# Minibinder variants against a YkgJ family cysteine cluster protein

Target: YkgJ family cysteine cluster protein, from Archaea

Target sequence: MELTEEDIRRIEKLGFKREGFTVTHADGRVTLKNVNGHCIFLDESTGKCTIYPHRPIGCRLYPIIYDEASGDVTVDPECPAAYTVSRKELEKARSKVLKLIKTIEREALARLRIHP

Starting binder, the first template: QEIDLENPEDRQSIIRFAKRRYRFFEKSGAGSSASLRAVRRRMRRFLRRAAQSPPSPEALRELLEVLREEEALQ

Predicted starting complex, target first:
């Protein structure tokens, strides 16, 4: 899950260190760290997010996502509950998803520096 | 995040970033200024050339400056 700086600050306020839950990529994007094939905040025994009220924006919008290949907002076909998302719900979330991607792109670019 | 232009993975990451960004803003570019359209034409030209052959480190430095110029014009 791609994170904004606002998402990161919100989780840090819970007492987590940034380096403990994030991965920074070469292109400046930051994602949630995975452990054993799932999100670091997933409790495997309950199947629930341990930080649910403070979830990143992308997690709140899921399964509605930006599909890079089509360049469009869509429902993740890999989600078992994808069939439950109405066209109306998709259209209501579209602007929020696009705003999220714009924020991620701006923040990623701001992190990029060329090694001297 | 420091980019090492001698690292092939870092070079590919910047190209993928530029492709993702170009596609995203192409679909949302209604009402663009002439300056913004000119910057986006430069990005498109770069991406076409990068698909044909690996760009030089100098070309990738220029791409980053074009990306920063685009962001400033938004």
């Amino acid at each position: 899950m791609e994170l904004t700086e606002e998402d990161i600050r919100r989780i840090e306020k819970l007492g987590f260190k940034r380096e403990g839950f994030t991965v920074t990529h070469a292109d400046g994007r930051v994602t949630l760290k995975n452990v054993n094939g799932h999100c670091i905040f997933l409790d495997e025994s309950t199947g629930k997010c341990t930080i649910y009220p403070h979830r990143p924006i992308g997690c709140r919008l899921y399964p509605i996502i930006y599909d890079e290949a089509s360049g469009d907002v869509t429902v993740d076909p890999e989600c078992p509950a994808a069939y439950t998302v109405s066209r109306k719900e998709l259209e209501k979330a579209r602007s929020k998803v696009l705003k999220l991607i714009k924020t991620i792109e701006r923040e990623a670019l701001a992190r990029l520096r060329i090694h001297p | 995040q420091e980019i090492d232009l001698e690292n092939p993975e870092d070079r590919q990451s910047i190209i993928r970033f530029a492709k993702r960004r170009y596609r995203f803003f192409e679909k949302s570019g209604a009402g663009s200024s002439a300056s913004l359209r000119a910057v986006r034409r430069r990005m498109r030209r770069f991406l076409r050339r990068a698909a044909q052959s690996p760009p030089s480190p100098e070309a990738l430095r220029e791409l980053l400056e074009v990306l920063r110029e685009e962001e400033a014009l938004q």

Every structure and every binding outcome below is computed, the outcomes from a modelled interface score; nothing here is measured.

## 1. Glutamate 2 to tryptophan, phenylalanine 24 to tyrosine

The predicted affinity of the variant with glutamate 2 to tryptophan and phenylalanine 24 to tyrosine, set against the template, comes out far behind. The template stays. In the N-terminal loop, Glu2 only grazes the target's Arg113, His115 and Pro116; Trp2 lies against all three and Ile114. In helix 1, Phe24 sits among the target's Tyr66, Leu98, Ile101 and Lys102. Tyr24 loses Ile101, while its backbone hydrogen-bonds to Tyr66. The added hydroxyl may suit this largely hydrophobic patch poorly, but the mutations are not separated.

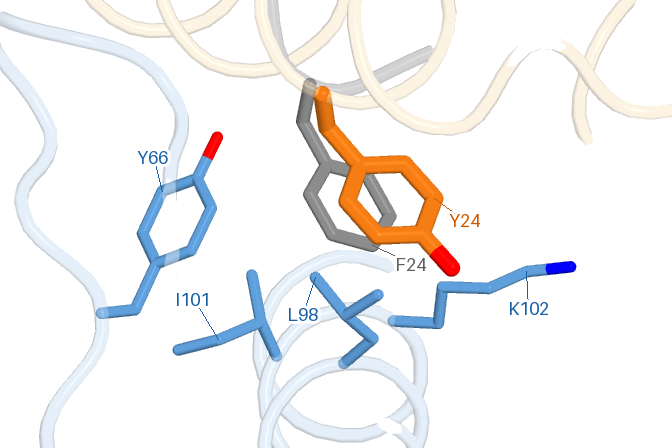
Close-up of phenylalanine 24 to tyrosine, old side chain gray and new one orange, with the target's Tyr66, Leu98, Ile101 and Lys102 in blue. In every panel, a dashed line is a polar contact in that particular model; some don't hold up in repeat predictions, and the text doesn't count them.

## 2. Leucine 64 to glutamine, leucine 67 to phenylalanine

Taken together, leucine 64 to glutamine and leucine 67 to phenylalanine, both in helix 3, may well make a variant that binds the target much less tightly than the template, which is kept. Gln64 still touches the target's Ile114, as Leu64 does. Phe67 keeps Leu67's contact with Leu109 and adds Leu112. Nearby, however, the binder's Arg68 loses its hydrogen bond to the backbone of Leu112, and Arg61 leaves Ile114. A polar amide is probably a poorer partner for Ile114 than leucine, though the larger ring could also be at fault.

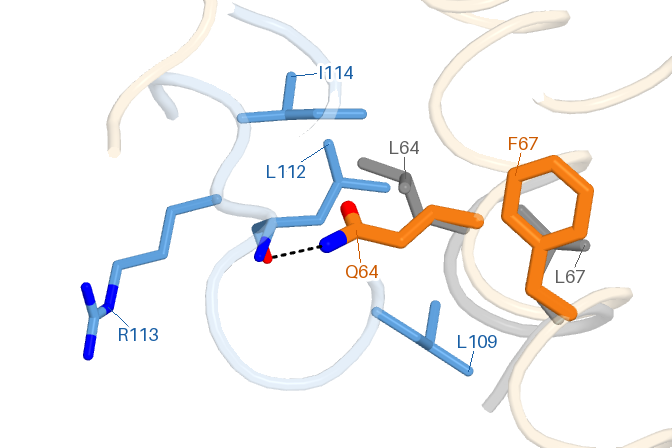
Close-up of leucine 64 to glutamine and leucine 67 to phenylalanine, with the target's Leu109, Leu112, Arg113 and Ile114.

## 3. Isoleucine 3 to leucine, lysine 27 to aspartate

From what the model says, isoleucine 3 to leucine in the loop with lysine 27 to aspartate in helix 1 likely diminishes binding by a large margin. Neither mutation is carried forward. Ile3 rests on the target's Leu112 and Arg113; Leu3 rests on Ala26 and Leu112 and keeps the backbone hydrogen bonds with Arg113 and His115. Lys27 hydrogen-bonds to the backbone of Gly71, whereas Asp27 has no steady target contact. The binder's Gln1 also loses its backbone pairing with Arg111 and Arg113, a plausible part of the cost, though neither mutation can be singled out.

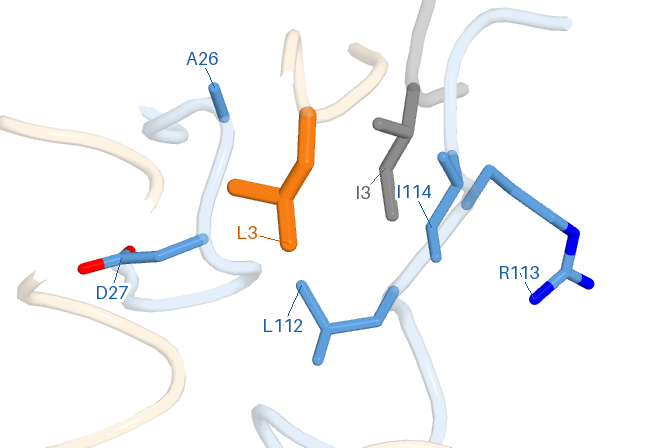
Close-up of isoleucine 3 to leucine, with the target's Ala26, Asp27, Leu112, Arg113 and Ile114.

## 4. Glutamate 2 to tyrosine

The predicted affinity of the glutamate 2 to tyrosine variant, set against the template, comes out about even, and the template is unchanged. Glu2 makes only slight contact with the target's Arg113, His115 and Pro116; Tyr2 lies more firmly against the same three. The extra aromatic contact brings no clear predicted gain, which suggests that this loop position tolerates either side chain.

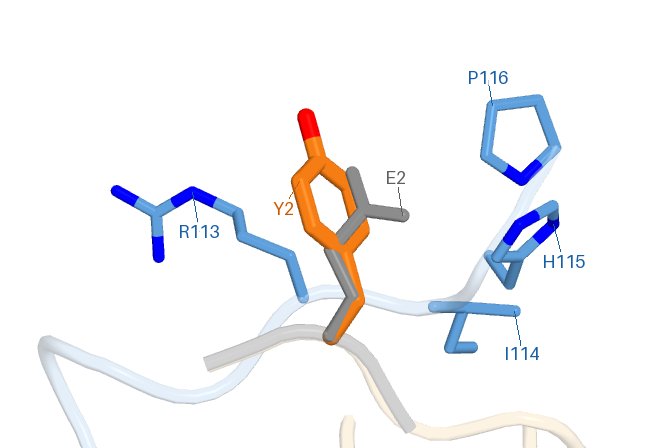
Close-up of glutamate 2 to tyrosine, with the target's Arg113, Ile114, His115 and Pro116.

## 5. Glutamine 1 to tyrosine, arginine 20 to aspartate

Taken together, glutamine 1 to tyrosine and arginine 20 to aspartate may well leave the variant binding the target far less tightly than the template, which stays in place. In the template, Gln1 touches the target's Thr24, His25 and Ala26 and pairs by backbone with Arg111 and Arg113. Arg20, in helix 1, forms salt bridges with the target's Glu2, Glu68 and Glu105. The variant's pose is too uncertain to read new contacts from. Aspartate would place a negative charge among three glutamates, so repulsion is a likely factor; the share due to Tyr1 is unknown.

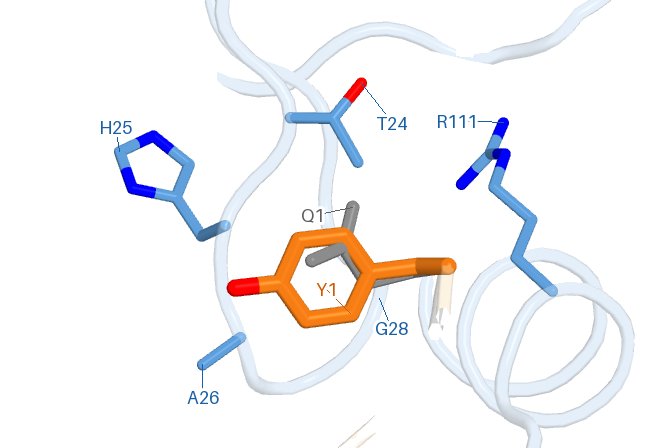
Close-up of glutamine 1 to tyrosine, with the target's Thr24, His25, Ala26, Gly28 and Arg111.

## 6. Phenylalanine 17 to leucine

From what the model says, phenylalanine 17 to leucine, in helix 1, likely enhances binding. The variant becomes the new template, with Leu17 carried forward. Phe17 touches the target's Asp27, Ala108 and Leu109; Leu17 keeps only Asp27. Around it, the binder's Gln1 gains Leu112, Ser13 gains Asp27, and Arg20 trades its salt bridges with the target's Glu2 and Glu68 for one with Asp27, keeping Glu105. The smaller side chain may let its neighbours settle better, even though it makes fewer contacts itself.

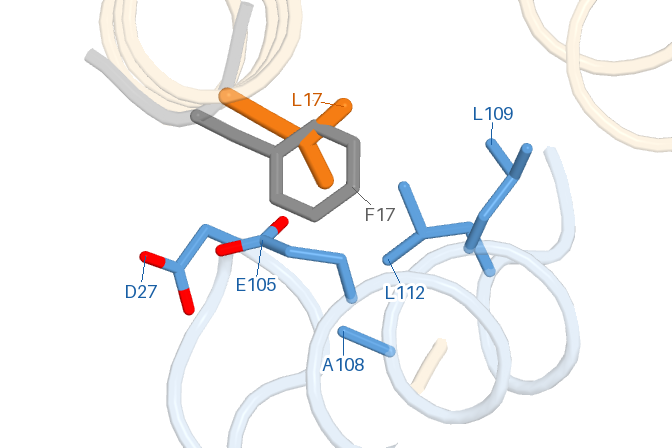
Close-up of phenylalanine 17 to leucine, with the target's Asp27, Glu105, Ala108, Leu109 and Leu112.

## 7. Aspartate 10 to leucine

The predicted affinity of the aspartate 10 to leucine variant, set against the template, comes out far behind, so Asp10 remains. This helix 1 residue merely skims the target's Ala26. The variant has no pose reliable enough to show where Leu10 goes, and the slight contact of Asp10 does not explain so large a drop.

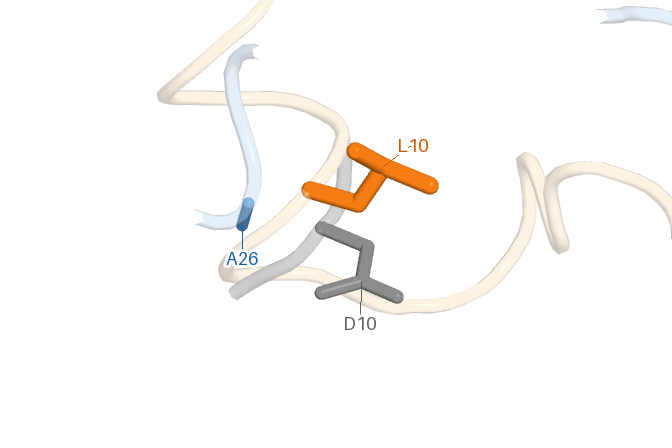
Close-up of aspartate 10 to leucine, with the target's Ala26.

## 8. Isoleucine 3 to glutamate, phenylalanine 24 to alanine

Taken together, isoleucine 3 to glutamate and phenylalanine 24 to alanine may well weaken the variant's binding greatly relative to the template, which is retained. Ile3 rests on the target's Leu112 and pairs by backbone with Arg113 and His115; Phe24 fills the space by Tyr66, Leu98, Ile101 and Lys102. The variant's own pose cannot be trusted in detail. Alanine removes most of the hydrophobic surface at position 24, and glutamate puts charge beside Leu112, so either could plausibly contribute.

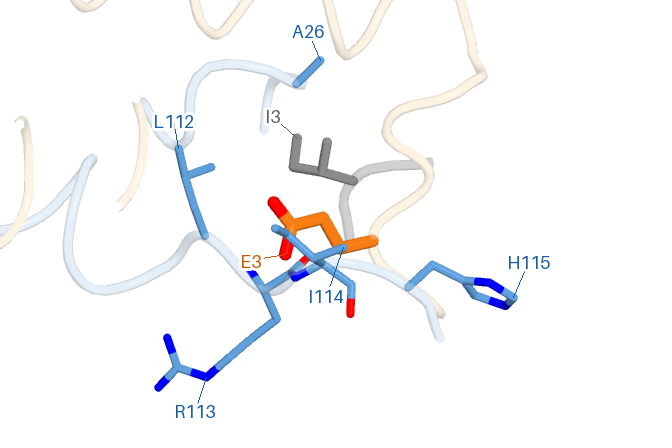
Close-up of isoleucine 3 to glutamate, the variant laid onto the earlier design's pose, with the target's Ala26, Leu112, Arg113, Ile114 and His115.

## 9. Serine 13 to glycine, serine 28 to arginine

From what the model says, serine 13 to glycine with serine 28 to arginine, both in helix 1, likely enhances binding. Both mutations enter the new template. Ser13 touches the target's Ala26 and Asp27, which Gly13 scarcely reaches. Ser28 has no steady contact, while Arg28 hydrogen-bonds to the backbone of Gly71 and lies against Leu98. The binder's Gln1 also gains a hydrogen bond to the backbone of His25. The long arginine's added reach may help, but the gain belongs to the pair.

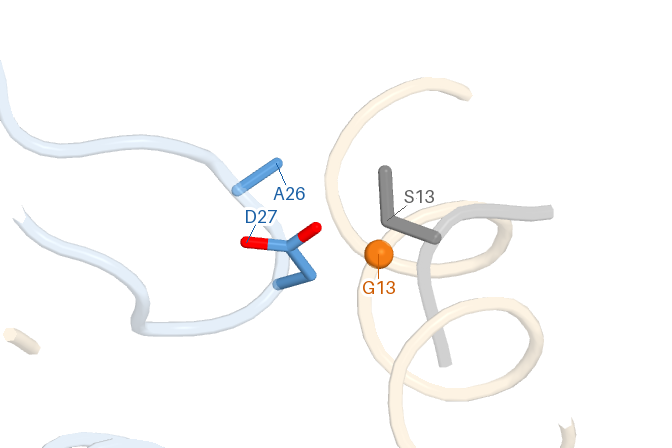
Close-up of serine 13 to glycine, with the target's Ala26 and Asp27.

## 10. Glutamate 2 to aspartate, phenylalanine 25 to tyrosine

The predicted affinity of the variant with glutamate 2 to aspartate and phenylalanine 25 to tyrosine, set against the template, comes out about even. Neither mutation is kept. Glu2 now hydrogen-bonds to the target's His115; the shorter Asp2 still touches it but loses that bond. In helix 1, Phe25 lies against the target's Lys102, which Tyr25 only brushes. Both positions seem to sit where small losses of contact cost little, unless two opposing effects cancel.

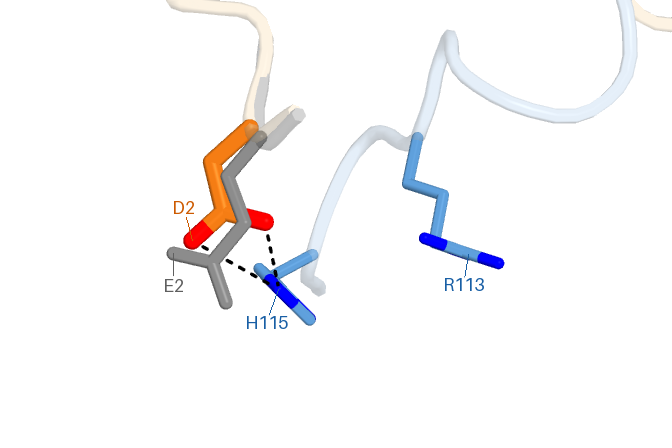
Close-up of glutamate 2 to aspartate, with the target's Arg113 and His115.

## 11. Glutamate 2 to tyrosine, lysine 27 to alanine

Taken together, glutamate 2 to tyrosine and lysine 27 to alanine may well give a variant that binds the target about as tightly as the template, which does not change. Tyr2 gives up Glu2's hydrogen bond to the target's His115 but spreads over Arg113, Ile114 and His115. Ala27 loses Lys27's hydrogen bond to the backbone of Ser70 and its contact with Gly71. The lysine's polar contact may therefore be worth little, or Tyr2 may offset its loss.

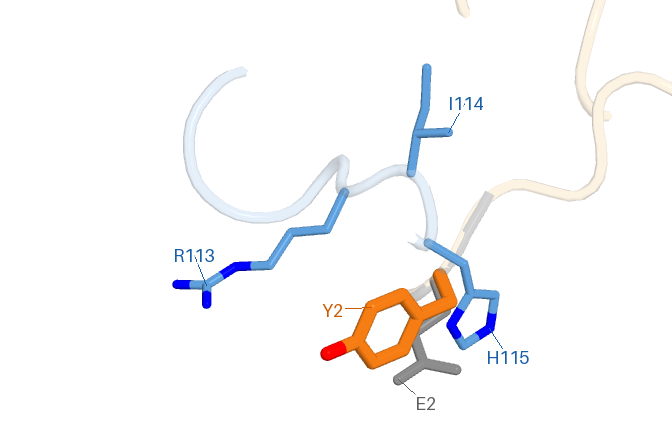
Close-up of glutamate 2 to tyrosine, with the target's Arg113, Ile114 and His115.

## 12. Arginine 16 to histidine, leucine 67 to methionine

From what the model says, arginine 16 to histidine in helix 1 with leucine 67 to methionine in helix 3 likely enhances binding. Both mutations pass into the new template. Arg16 has a salt bridge with the target's Asp27; His16 keeps contact without it. Met67 stays against Leu109, as Leu67 does. Elsewhere, the binder's Leu17 gains Ala108, Arg23 gains a hydrogen bond to the backbone of Ala69, and Arg20 exchanges Asp27 for the target's Glu2. These neighbouring gains may matter more than the direct changes, and the mutations remain unseparated.

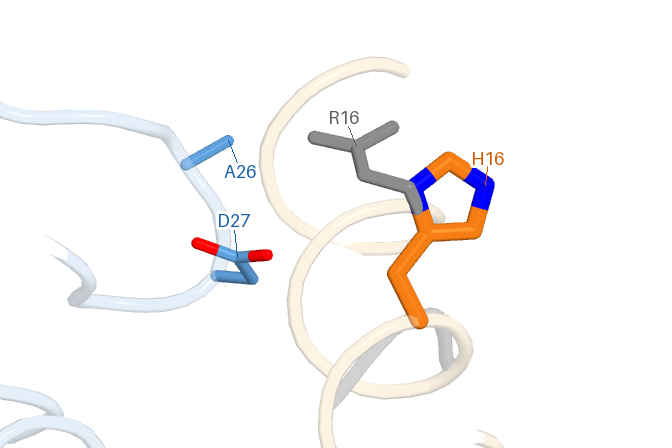
Close-up of arginine 16 to histidine, with the target's Ala26 and Asp27.

## 13. Arginine 20 to aspartate, glutamate 71 to aspartate

The predicted affinity of the variant with arginine 20 to aspartate and glutamate 71 to aspartate, set against the template, comes out far behind, and the template holds. Arg20 bridges the target's Glu2, Glu68 and Glu105. Asp20 is modelled against the target's Arg55 instead, with all three glutamate partners gone. In helix 3, Glu71 touches the target's Arg106, but Asp71 reaches nothing steadily. Reversing the charge at position 20 is the likelier problem, given the acidic surroundings, though the shorter Asp71 may add to it.

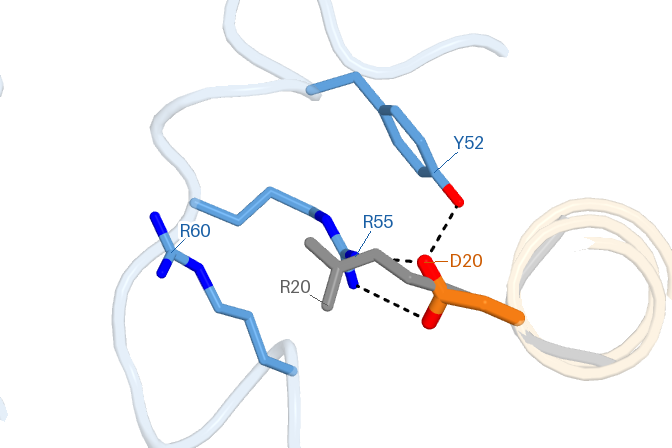
Close-up of arginine 20 to aspartate, the old binder laid onto the new pose, with the target's Tyr52, Arg55 and Arg60.

## 14. Isoleucine 3 to glutamate, arginine 21 to aspartate

Taken together, isoleucine 3 to glutamate and arginine 21 to aspartate may well make the variant bind the target less tightly than the template, which is kept. Glu3 retains Ile3's contacts with the target's Leu112 and Arg113 and the backbone pairing with Arg113, but loses Ile114. In helix 1, Arg21 hydrogen-bonds to the backbone of the target's Glu105; Asp21 instead brings like charge close to it. That repulsion probably hurts, as may the charge at position 3.

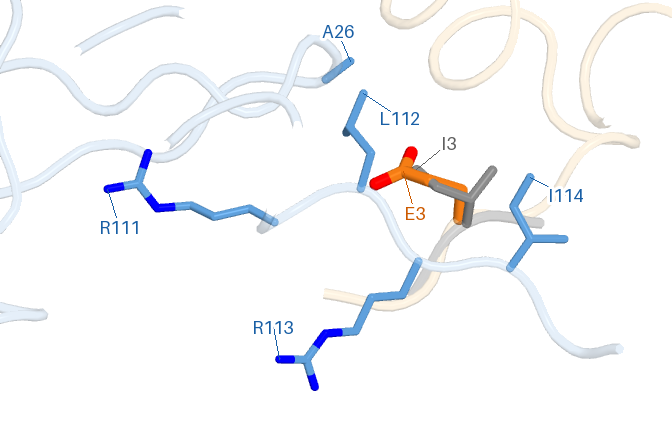
Close-up of isoleucine 3 to glutamate, with the target's Ala26, Arg111, Leu112, Arg113 and Ile114.

## 15. Arginine 23 to tyrosine, lysine 27 to leucine

From what the model says, arginine 23 to tyrosine with lysine 27 to leucine, both in helix 1, likely diminishes binding. The template is unaltered. Arg23 hydrogen-bonds to the backbone of the target's Ala69 and touches Gly71; Tyr23 has no steady contact. Leu27 touches Gly71 but loses Lys27's hydrogen bond to the backbone of Ser70. Losing polar contacts on both sides of this strand region may explain the drop, without showing which loss matters more.

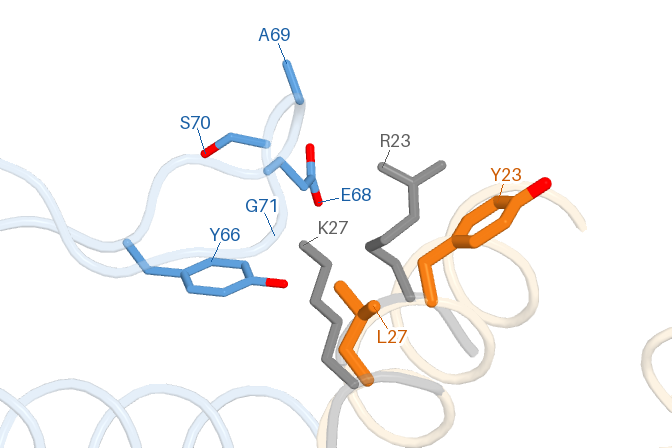
Close-up of arginine 23 to tyrosine and lysine 27 to leucine, with the target's Tyr66, Glu68, Ala69, Ser70 and Gly71.

## 16. Leucine 17 to phenylalanine

The predicted affinity of the leucine 17 to phenylalanine variant, set against the template, comes out far behind, so Leu17 stays. Phe17 keeps the target's Ala108 and Leu109 and even adds Asp27. Meanwhile, the binder's Arg21 loses its contact and hydrogen bond with Glu105, and Gln1 loses its bond to the backbone of His25. The larger ring may disturb its neighbours more than its own contacts repay.

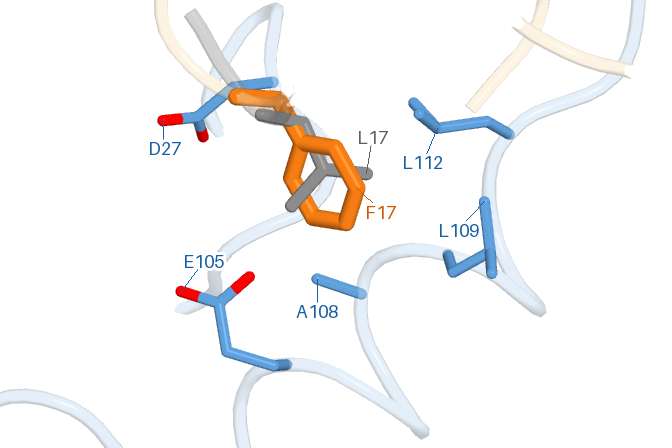
Close-up of leucine 17 to phenylalanine, with the target's Asp27, Glu105, Ala108, Leu109 and Leu112.

## 17. Phenylalanine 24 to leucine

Taken alone, the phenylalanine 24 to leucine variant may well bind the target about as tightly as the template, and Phe24 is retained. Leu24 keeps the target's Tyr66, Ile101 and Lys102, losing only Leu98. A sizeable hydrophobic side chain seems to be enough here, aromatic or not.

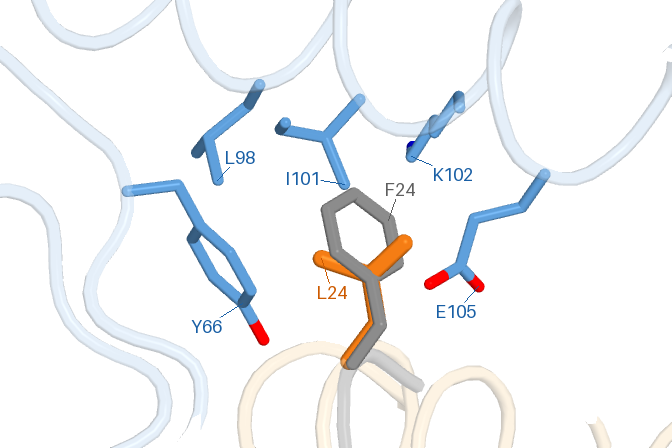
Close-up of phenylalanine 24 to leucine, with the target's Tyr66, Leu98, Ile101, Lys102 and Glu105.

## 18. Arginine 20 to histidine, glutamine 74 to glutamate

From what the model says, arginine 20 to histidine with glutamine 74 to glutamate likely diminishes binding, and neither is adopted. His20 hydrogen-bonds to the target's Arg29 and Glu105 but loses Arg20's salt bridges with Glu2, Glu68 and Glu105. In the C-terminal loop, Gln74 hydrogen-bonds to the target's Lys102, which Glu74 hardly meets. Histidine is shorter and less reliably charged than arginine, a likely handicap among acids, but Glu74 may share the blame.

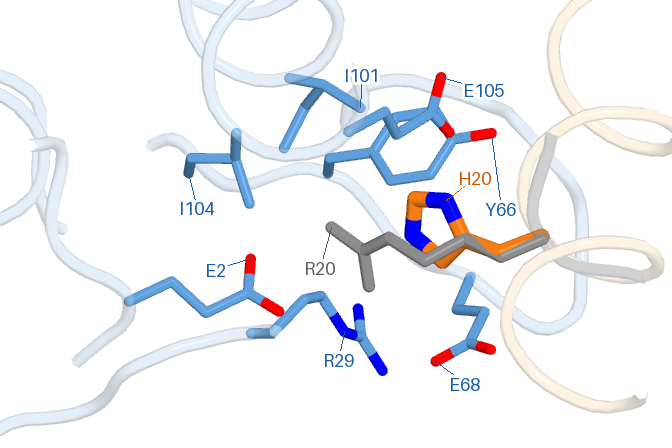
Close-up of arginine 20 to histidine, with the target's Glu2, Arg29, Tyr66, Glu68, Ile101, Ile104 and Glu105.

## The best design

The overall best is the template set in variant 12, carrying Gly13, His16, Leu17, Arg28 and Met67. It is predicted to bind far better than the starting design.

Final binder: QEIDLENPEDRQGIIHLAKRRYRFFEKRGAGSSASLRAVRRRMRRFLRRAAQSPPSPEALRELLEVMREEEALQ

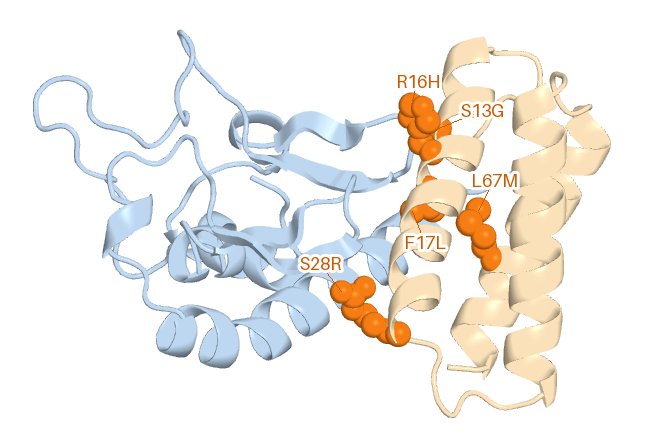
The whole final complex, target pale blue and binder pale orange, with the side chains that differ from the start as orange spheres.

## What this target wants from a binder

The predictions favor a basic helix 1 facing the target's acidic residues. Position 20 is the clearest case: arginine answers Glu2, Glu68 and Glu105, and every variant replacing it fares worse, most severely with aspartate, though always alongside another mutation. Arginines at 21, 23 and 28 also look useful, on paired evidence only.

Position 17 has the cleanest lesson, tested alone in both directions: leucine is favored over phenylalanine, so more contact is not always better. Position 24 wants a hydrophobic side chain of some size; leucine matches phenylalanine, while tyrosine and alanine appear only in much weaker pairs. Isoleucine at 3 is worth keeping against Leu112 and its neighbours, as its leucine and glutamate replacements both occur in losing pairs. In helix 3, leucine at 64 and methionine at 67 suit the target's hydrophobic Leu109, Leu112 and Ile114, again without isolated proof.

Position 2 is forgiving: tyrosine alone changes little. Lysine 27 may be dispensable, but aspartate and leucine there both accompany losses. Above all, avoid acidic side chains facing the target's glutamates, and leave Asp10 alone, even though its contacts do not say why.